Target: DUF4429 domain-containing protein from Streptomyces, possibly a single domain of it.

Target sequence: MDIQVKGVLGTISYDGEWVTITKAPVGPKPAPVRIRAADITGTRFKAGSLLMHGYVQFVLPGSLAAGEKSGLTHGGRPPYEDPHSLSIPRKSNDAAEKLIAAVEQARS

Starting minibinder sequence: SPEDDELGKFLLDLSARTGPSLIKLGLILEKIIGAREALEIVKRVRRALKRMGYDIDDEVMDAAIRYLERRARQ

In silico complex, binder last:
């Protein structure tokens, strides 16, 4: 039941209960972020292409409390600093779709 | 080289932050400094990033390099 998505300078994994986002930026590395699937209220996905990376973004209740239409949700790419998102290359599109589907199944 | 390492990290970080793939950045560079110079930089950056252990898409990078090689002959 473990699904892993290799992103741009990071990974997303899902073990059936927890989504773990691990970013490995240039410079200081943040601690991994763990999100319980049951706490996710929405997901956003943009497929990557040859020239432009896509992304996966998980929406949490706290994010909605901070503002539904923040710049993060105007249909634009989440900022890199968003701890609940990760850019993904084209080759990871299928894995990202599988991970999102599994998370959606678990939260329903 | 240290310069190549720093340039590679800069470009990869820019790619992650803004969305364009390294291929797109290479094509933008081609328009600014020409195909021959862009090709040299792309090759150096690819080598540095692989040596440092970054996961890059070799098939796509190979295609980008072949494209720039053709442009450099024009």
């Amino acid at each position: 039941m473990d699904i892993q998505v290799k992103g741009v300078l990071g990974t997303i994994s899902y073990d059936g209960e927890w989504v773990t986002i691990t970013k490995a930026p240039v410079g200081p590395k943040p601690a991994p972020v763990r999100i319980r699937a049951a706490d996710i209220t929405g997901t956003r996905f943009k497929a990557g292409s040859l020239l432009m990376h896509g992304y996966v973004q998980f929406v949490l209740p706290g994010s909605l409390a901070a503002g539904e239409k923040s710049g993060l949700t105007h249909g634009g790419r989440p900022p890199y600093e968003d701890p609940h998102s990760l850019s993904i290359p084209r080759k990871s599109n299928d894995a990202a779709e599988k991970l999102i589907a599994a998370v959606e199944q678990a939260r329903s | 080289s240290p310069e190549d390492d720093e340039l590679g990290k800069f470009l990869l970080d820019l790619s992650a932050r803004t969305g364009p793939s390294l291929i797109k950045l290479g094509l933008i560079l081609e328009k600014i400094i020409g195909a021959r110079e862009a090709l040299e930089i792309v090759k150096r950056v690819r080598r540095a990033l692989k040596r440092m252990g970054y996961d890059i898409d070799d098939e796509v990078m190979d295609a980008a390099i072949r494209y720039l090689e053709r442009r450099a002959r024009q």

All structures and binding outcomes here were computed, and none was measured.

## Design 1

Re: Ala16→Leu and Arg17→Val, the binder was predicted to hold the target far more loosely. In the binder's first helix, Ala16 had rested against target Val8 and Leu9, its backbone hydrogen-bonded to Ser87, while Arg17 had met target Tyr80 and formed a salt bridge with Glu81. The mutant could not be placed reliably. Crowding by leucine or loss of the charge pair may have been responsible. The starting design remained the reference.

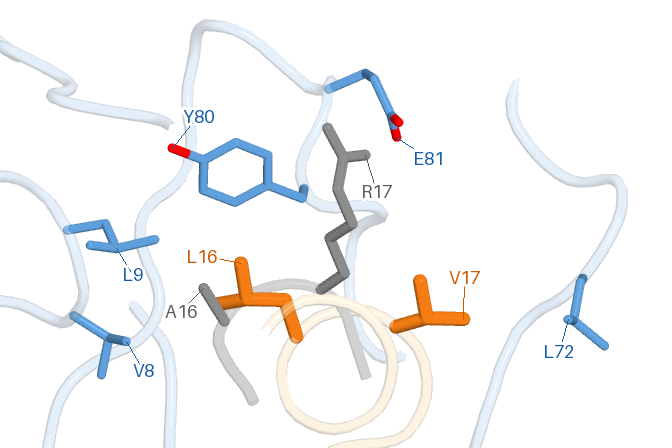
Ala16→Leu and Arg17→Val, with old side chains in gray, new ones in orange, and target Val8, Leu9, Leu72, Tyr80 and Glu81 in blue. Each close-up shows one of several predicted models, with close polar atoms joined by dashes; some don't hold up in repeat predictions, and the text doesn't count them.

## Design 2

Summary for Asp13→Ser and Arg17→Ala: a predicted setback. Asp13, also in the first helix, had leaned on target Val26, whereas serine only grazed Val26 and Leu9. Alanine at 17 gave up the salt bridge to target Glu81 and scarcely reached Tyr80. Both shorter side chains apparently covered less of the target, and neither was kept.

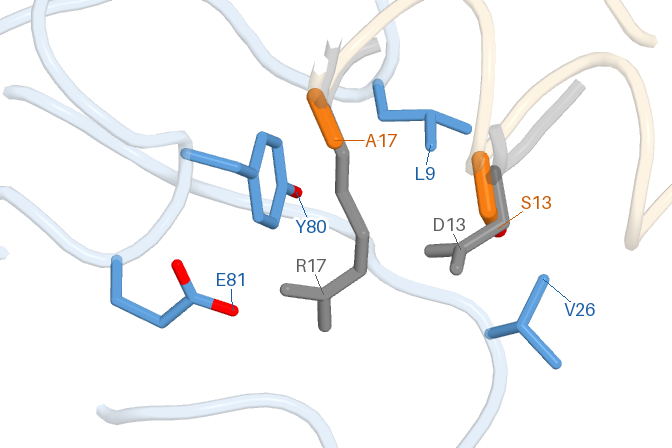
Asp13→Ser and Arg17→Ala beside target Leu9, Val26, Tyr80 and Glu81.

## Design 3

With Ser21→Thr and Lys24→Ala, the binder's modelled hold on the target loosened sharply. Ser21, in the loop after the first helix, had hydrogen-bonded to the backbone of target Leu50 and Leu51, and Lys24 in the second helix had lain against Leu51. No dependable bound arrangement emerged, so this design alone could not show which mutation was responsible. The reference stood.

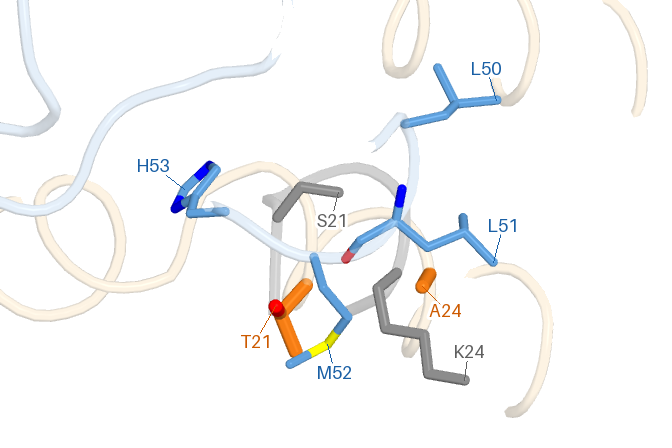
Ser21→Thr and Lys24→Ala laid onto the earlier design's pose, with target Leu50, Leu51, Met52 and His53.

## Design 4

Owing to Leu12→Lys and Asp57→Gln, the predicted complex weakened greatly. Position 12 in the first helix still touched target Leu9, but now brought a charge to that hydrophobic side chain, a plausible penalty. Loop residue 57 went from brushing target Arg90 and Lys91 to resting on Pro89, and lost its negative charge near those basic residues. Either mutation could have mattered, and both were dropped.

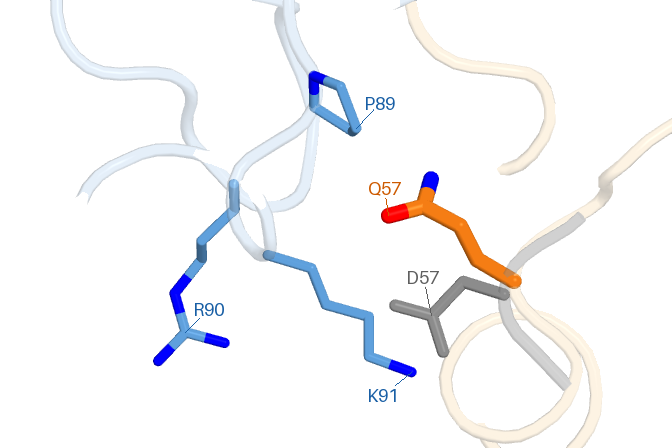
Asp57→Gln near target Pro89, Arg90 and Lys91.

## Design 5

Ser21→Thr alone made predicted binding stronger. Threonine preserved serine's hydrogen bonds to the backbone of target Leu50 and Leu51, and extended its packing from Leu51 to Leu50, Met52 and His53. Its extra methyl group probably filled space along this target loop, although binder Ile23 eased away from Leu50. This became the reference, and it implicated Lys24→Ala in the decline of design 3.

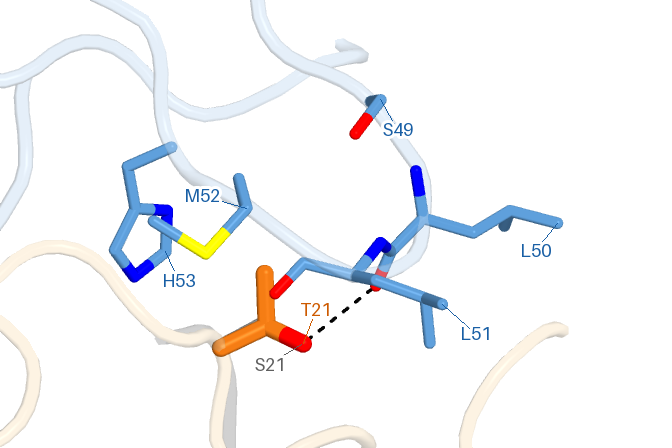
Ser21→Thr against target Ser49, Leu50, Leu51, Met52 and His53.

## Design 6

Re: Pro20→Met and Lys24→Asp, computed binding was much looser. Loop position 20 still met target Met52, and position 24 still met Leu51. Farther off, binder Ala16 gained contact with target Tyr80 but lost Val8 and its backbone bond to Ser87. A short, charged aspartate may be a poor neighbor for leucine, though its effect was not isolated. Neither mutation was retained.

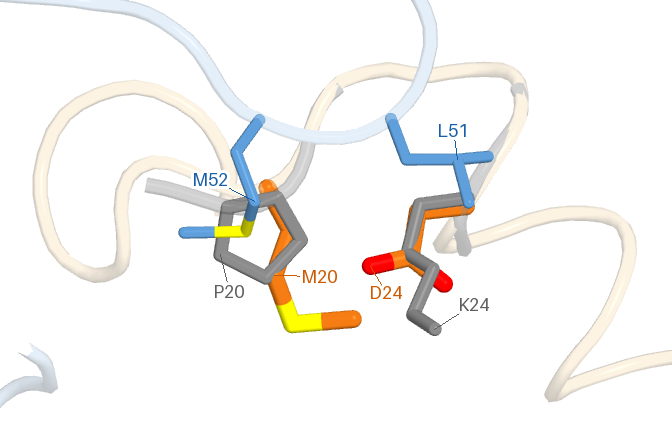
Pro20→Met and Lys24→Asp with target Leu51 and Met52.

## Design 7

Summary for Thr21→Ser and Ile32→Val: a setback in predicted binding. Serine kept the hydrogen bonds to the target backbone, but its packing shrank to Leu51, and binder Ser15 lost a hydrogen bond to target His53. Position 32 in the second helix had no lasting target contact in either form, making the missing threonine methyl the likelier cause. The reference kept Thr21 and Ile32.

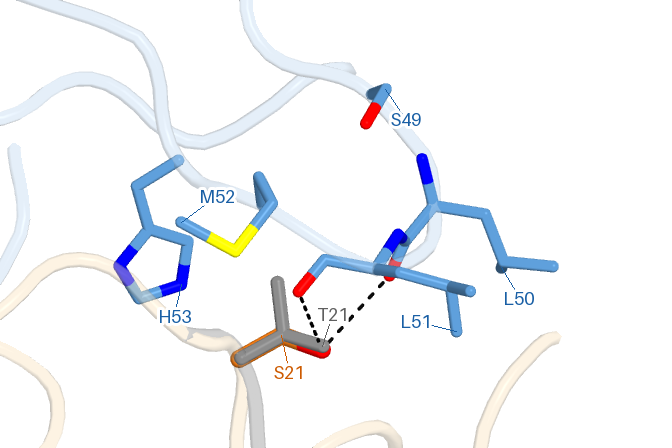
Thr21→Ser beside target residues Ser49 through His53.

## Design 8

With Ile23→Leu and Asp57→Arg, the binder's predicted grip loosened. Leucine in the second helix settled against target Leu50 and Leu51, which isoleucine had only skimmed. Arg57 stayed at the edge of target Lys91, while binder Asp55 lost its salt bridge to that lysine, suggesting that positive charge was unwelcome there. Binder Ala16 also lost its contacts with target Val8 and Ser87. The pair was set aside.

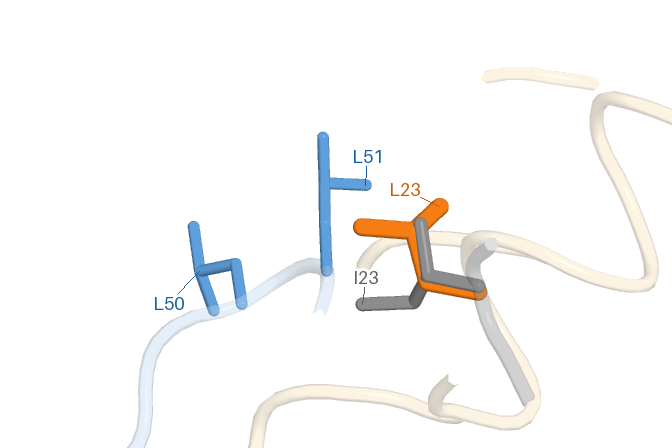
Ile23→Leu next to target Leu50 and Leu51.

## Design 9

Owing to Lys9→Tyr and Pro20→Phe, the modelled complex strengthened. In the first helix, Lys9 had touched only target Val26. Tyrosine also reached Leu9 and Pro25 and hydrogen-bonded to the backbone of Ala24 and Pro25. Phe20 offered target Met52 an aromatic ring, often a good partner for methionine. Binder Asp13 gained contact with target Leu9 and a bond to the Val26 backbone, while Ala16 shifted from target Leu9 to Tyr80. Both mutations entered the reference, their separate contributions unknown.

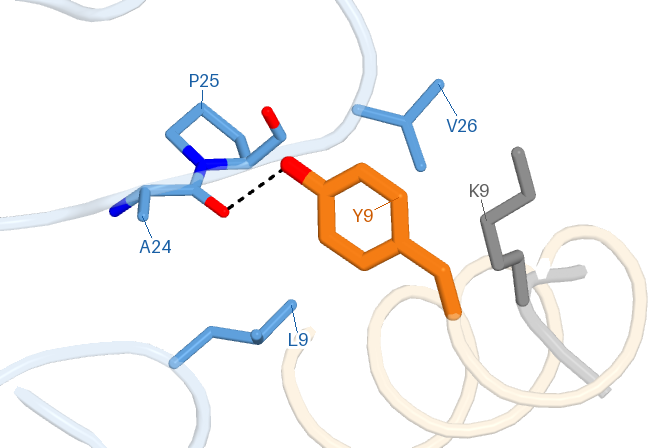
Lys9→Tyr among target Leu9, Ala24, Pro25 and Val26.

## Design 10

Tyr9→Lys and Ile23→Phe together made computed binding stronger. Position 9 fell back to touching target Val26 alone, while Phe23 lay against target Leu50 and Leu51, which isoleucine had hardly reached. New hydrogen bonds joined the binder's Phe20 backbone to target His53 and binder Asp57 to the target's Lys91 backbone, and binder Glu59 formed a salt bridge with target Arg90. These gains apparently outweighed the lost tyrosine contacts. The new reference carried Lys9, Phe20, Thr21 and Phe23.

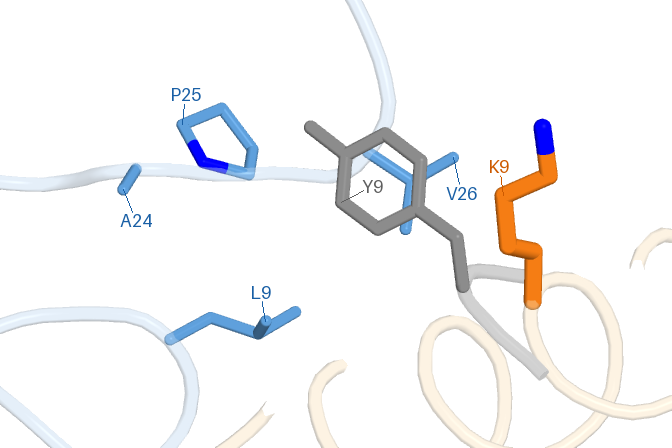
Tyr9→Lys with target Leu9, Ala24, Pro25 and Val26.

## Design 11

Re: Phe20→Met and Lys24→Arg, the binder was predicted to bind about as tightly as the reference. Met20 kept both the contact with target Met52 and the backbone bond to His53, and Arg24 lay on target Leu51 as lysine had. One position stayed hydrophobic and the other long and basic, which probably explained the tolerance. The reference was unchanged.

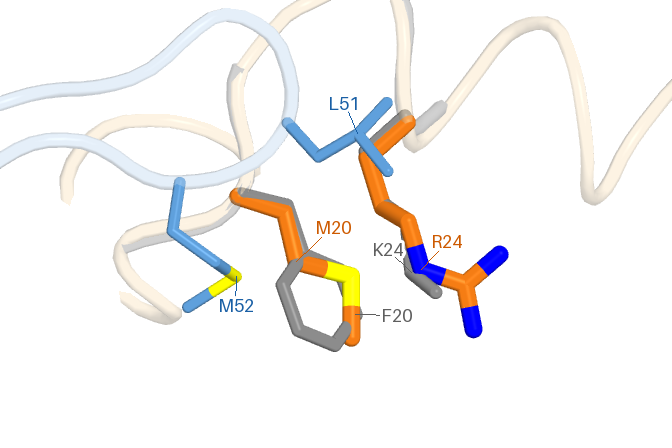
Phe20→Met and Lys24→Arg beside target Leu51 and Met52.

## Design 12

Summary for Thr18→Val and Lys24→Trp: a computed setback. Residue 18, at the end of the first helix, traded a glancing contact with target Met52 for one with Arg77. Trp24 still covered target Leu51, but binder Phe20 lost its backbone bond to His53, and new contacts by binder Ala16 and Asp57 did not compensate. Either mutation may have nudged the loop between them, and neither was carried forward.

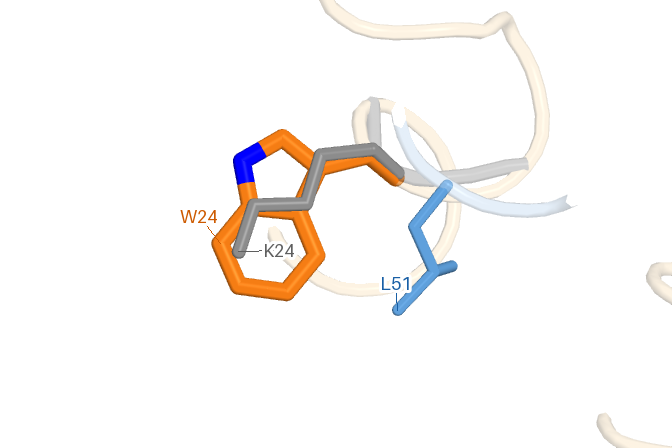
Lys24→Trp against target Leu51.

## Design 13

With Arg17→Glu and Asp57→Glu, the expected hold on the target loosened. Arg17 had rested on target Tyr80, whereas glutamate found no stable partner, perhaps repelled by nearby Glu81. The longer acid at 57 left target Lys91 to hydrogen-bond with His53, and binder Asp55 exchanged its salt bridge to Lys91 for a backbone hydrogen bond. Both mutations were discarded.

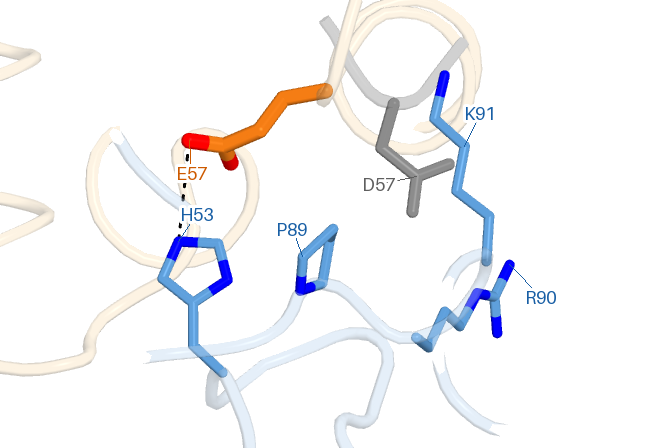
Asp57→Glu with target His53, Pro89, Arg90 and Lys91.

## Design 14

Owing to Phe20→Pro and Tyr54→Glu, the computed complex weakened. Proline still touched target Met52, but the backbone bond to His53 disappeared. Binder loop residue Tyr54 had covered target Leu9, which glutamate only brushed. Binder Ala16 regained target Val8 and Leu9, and Asp55 paired with target Lys6, but these contacts seemingly could not replace what the aromatic residues had supplied. The reference stayed.

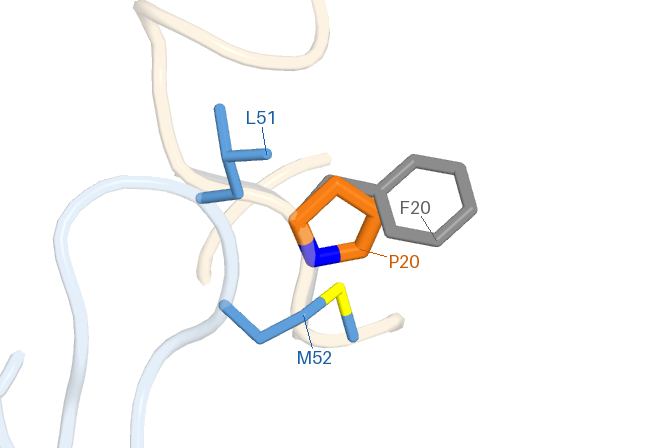
Phe20→Pro near target Leu51 and Met52.

## Design 15

Thr21→Ile made predicted binding far weaker, leaving no trustworthy placement on the target. Isoleucine is branched like threonine but is larger and lacks the hydroxyl. Since both serine and threonine had hydrogen-bonded to the backbone of target Leu50 and Leu51, that hydroxyl probably anchored the loop, though crowding may also have contributed. Thr21 was retained.

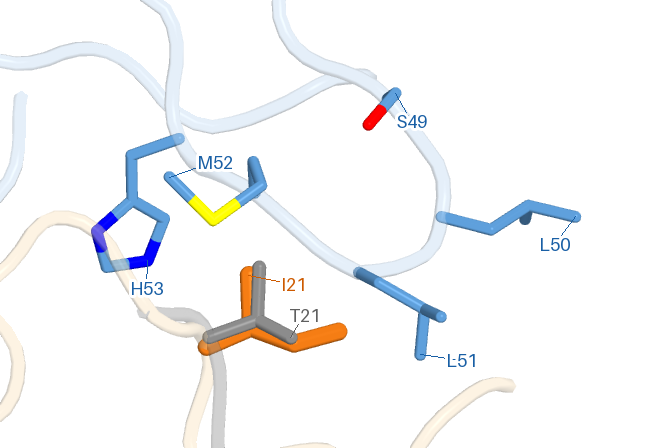
Thr21→Ile with target residues Ser49 through His53.

## Design 16

Re: Phe23→Val, the binder was modelled as binding more loosely. Valine still met target Leu50 and Leu51, and binder Lys24 gained contact with Met52, but the hydrogen bonds from binder Phe20 to target His53 and from Asp57 to target Lys91 were lost. The larger ring likely covered the leucines better and helped seat the binder. Phe23 was kept.

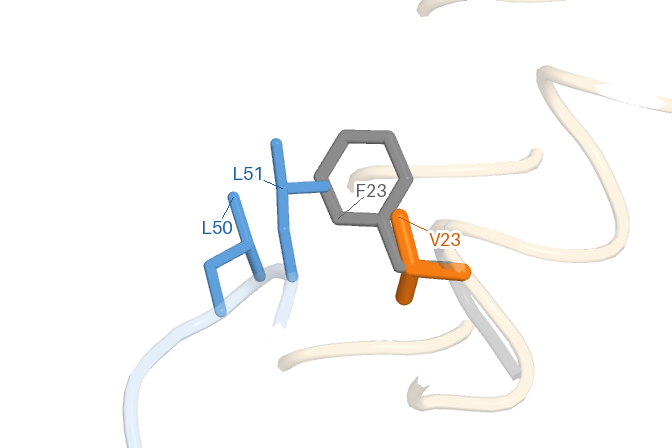
Phe23→Val beside target Leu50 and Leu51.

## What the predictions favored

Design 10 was the best overall. It carried Pro20→Phe, Ser21→Thr and Ile23→Phe, had a confidently modelled interface, and was predicted to bind far better than the start.

Final sequence: SPEDDELGKFLLDLSARTGFTLFKLGLILEKIIGAREALEIVKRVRRALKRMGYDIDDEVMDAAIRYLERRARQ

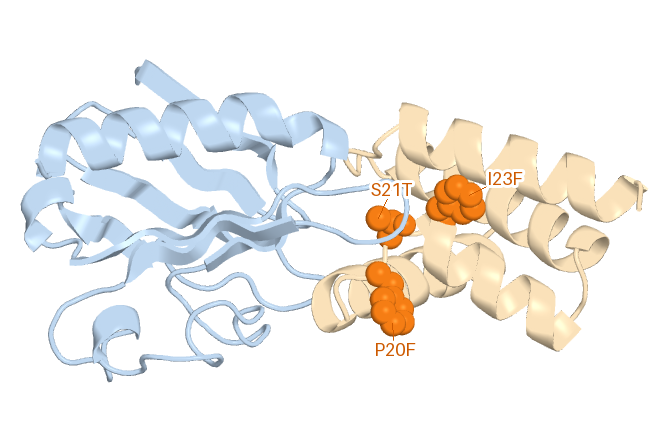
The whole final complex, with the target in pale blue, the binder in pale orange and side chains that differ from the start as orange spheres.

The predictions favored a close fit to the target loop from Leu50 to His53. The clearest preferences, each isolated by single mutations, were a small hydroxyl-bearing side chain at binder position 21, with threonine ahead of serine and isoleucine far behind, and phenylalanine over valine at 23. Paired mutations suggested a sizeable hydrophobic residue at 20, phenylalanine or methionine, and a long basic one at 24, lysine or arginine. Designs with alanine, aspartate or tryptophan at 24 all fared worse.

Elsewhere, also on paired evidence, the predictions favored keeping binder Leu12 and Tyr54 as uncharged cover for target Leu9, Asp13 against target Val26, a small Ala16, and Arg17 beside target Tyr80. Binder Asp55, Asp57 and Glu59 supplied acidic partners for target Arg90 and Lys91. Designs that put charge against target Leu9, or replaced binder Arg17 or Asp57, were predicted to bind more weakly even when they gained other contacts.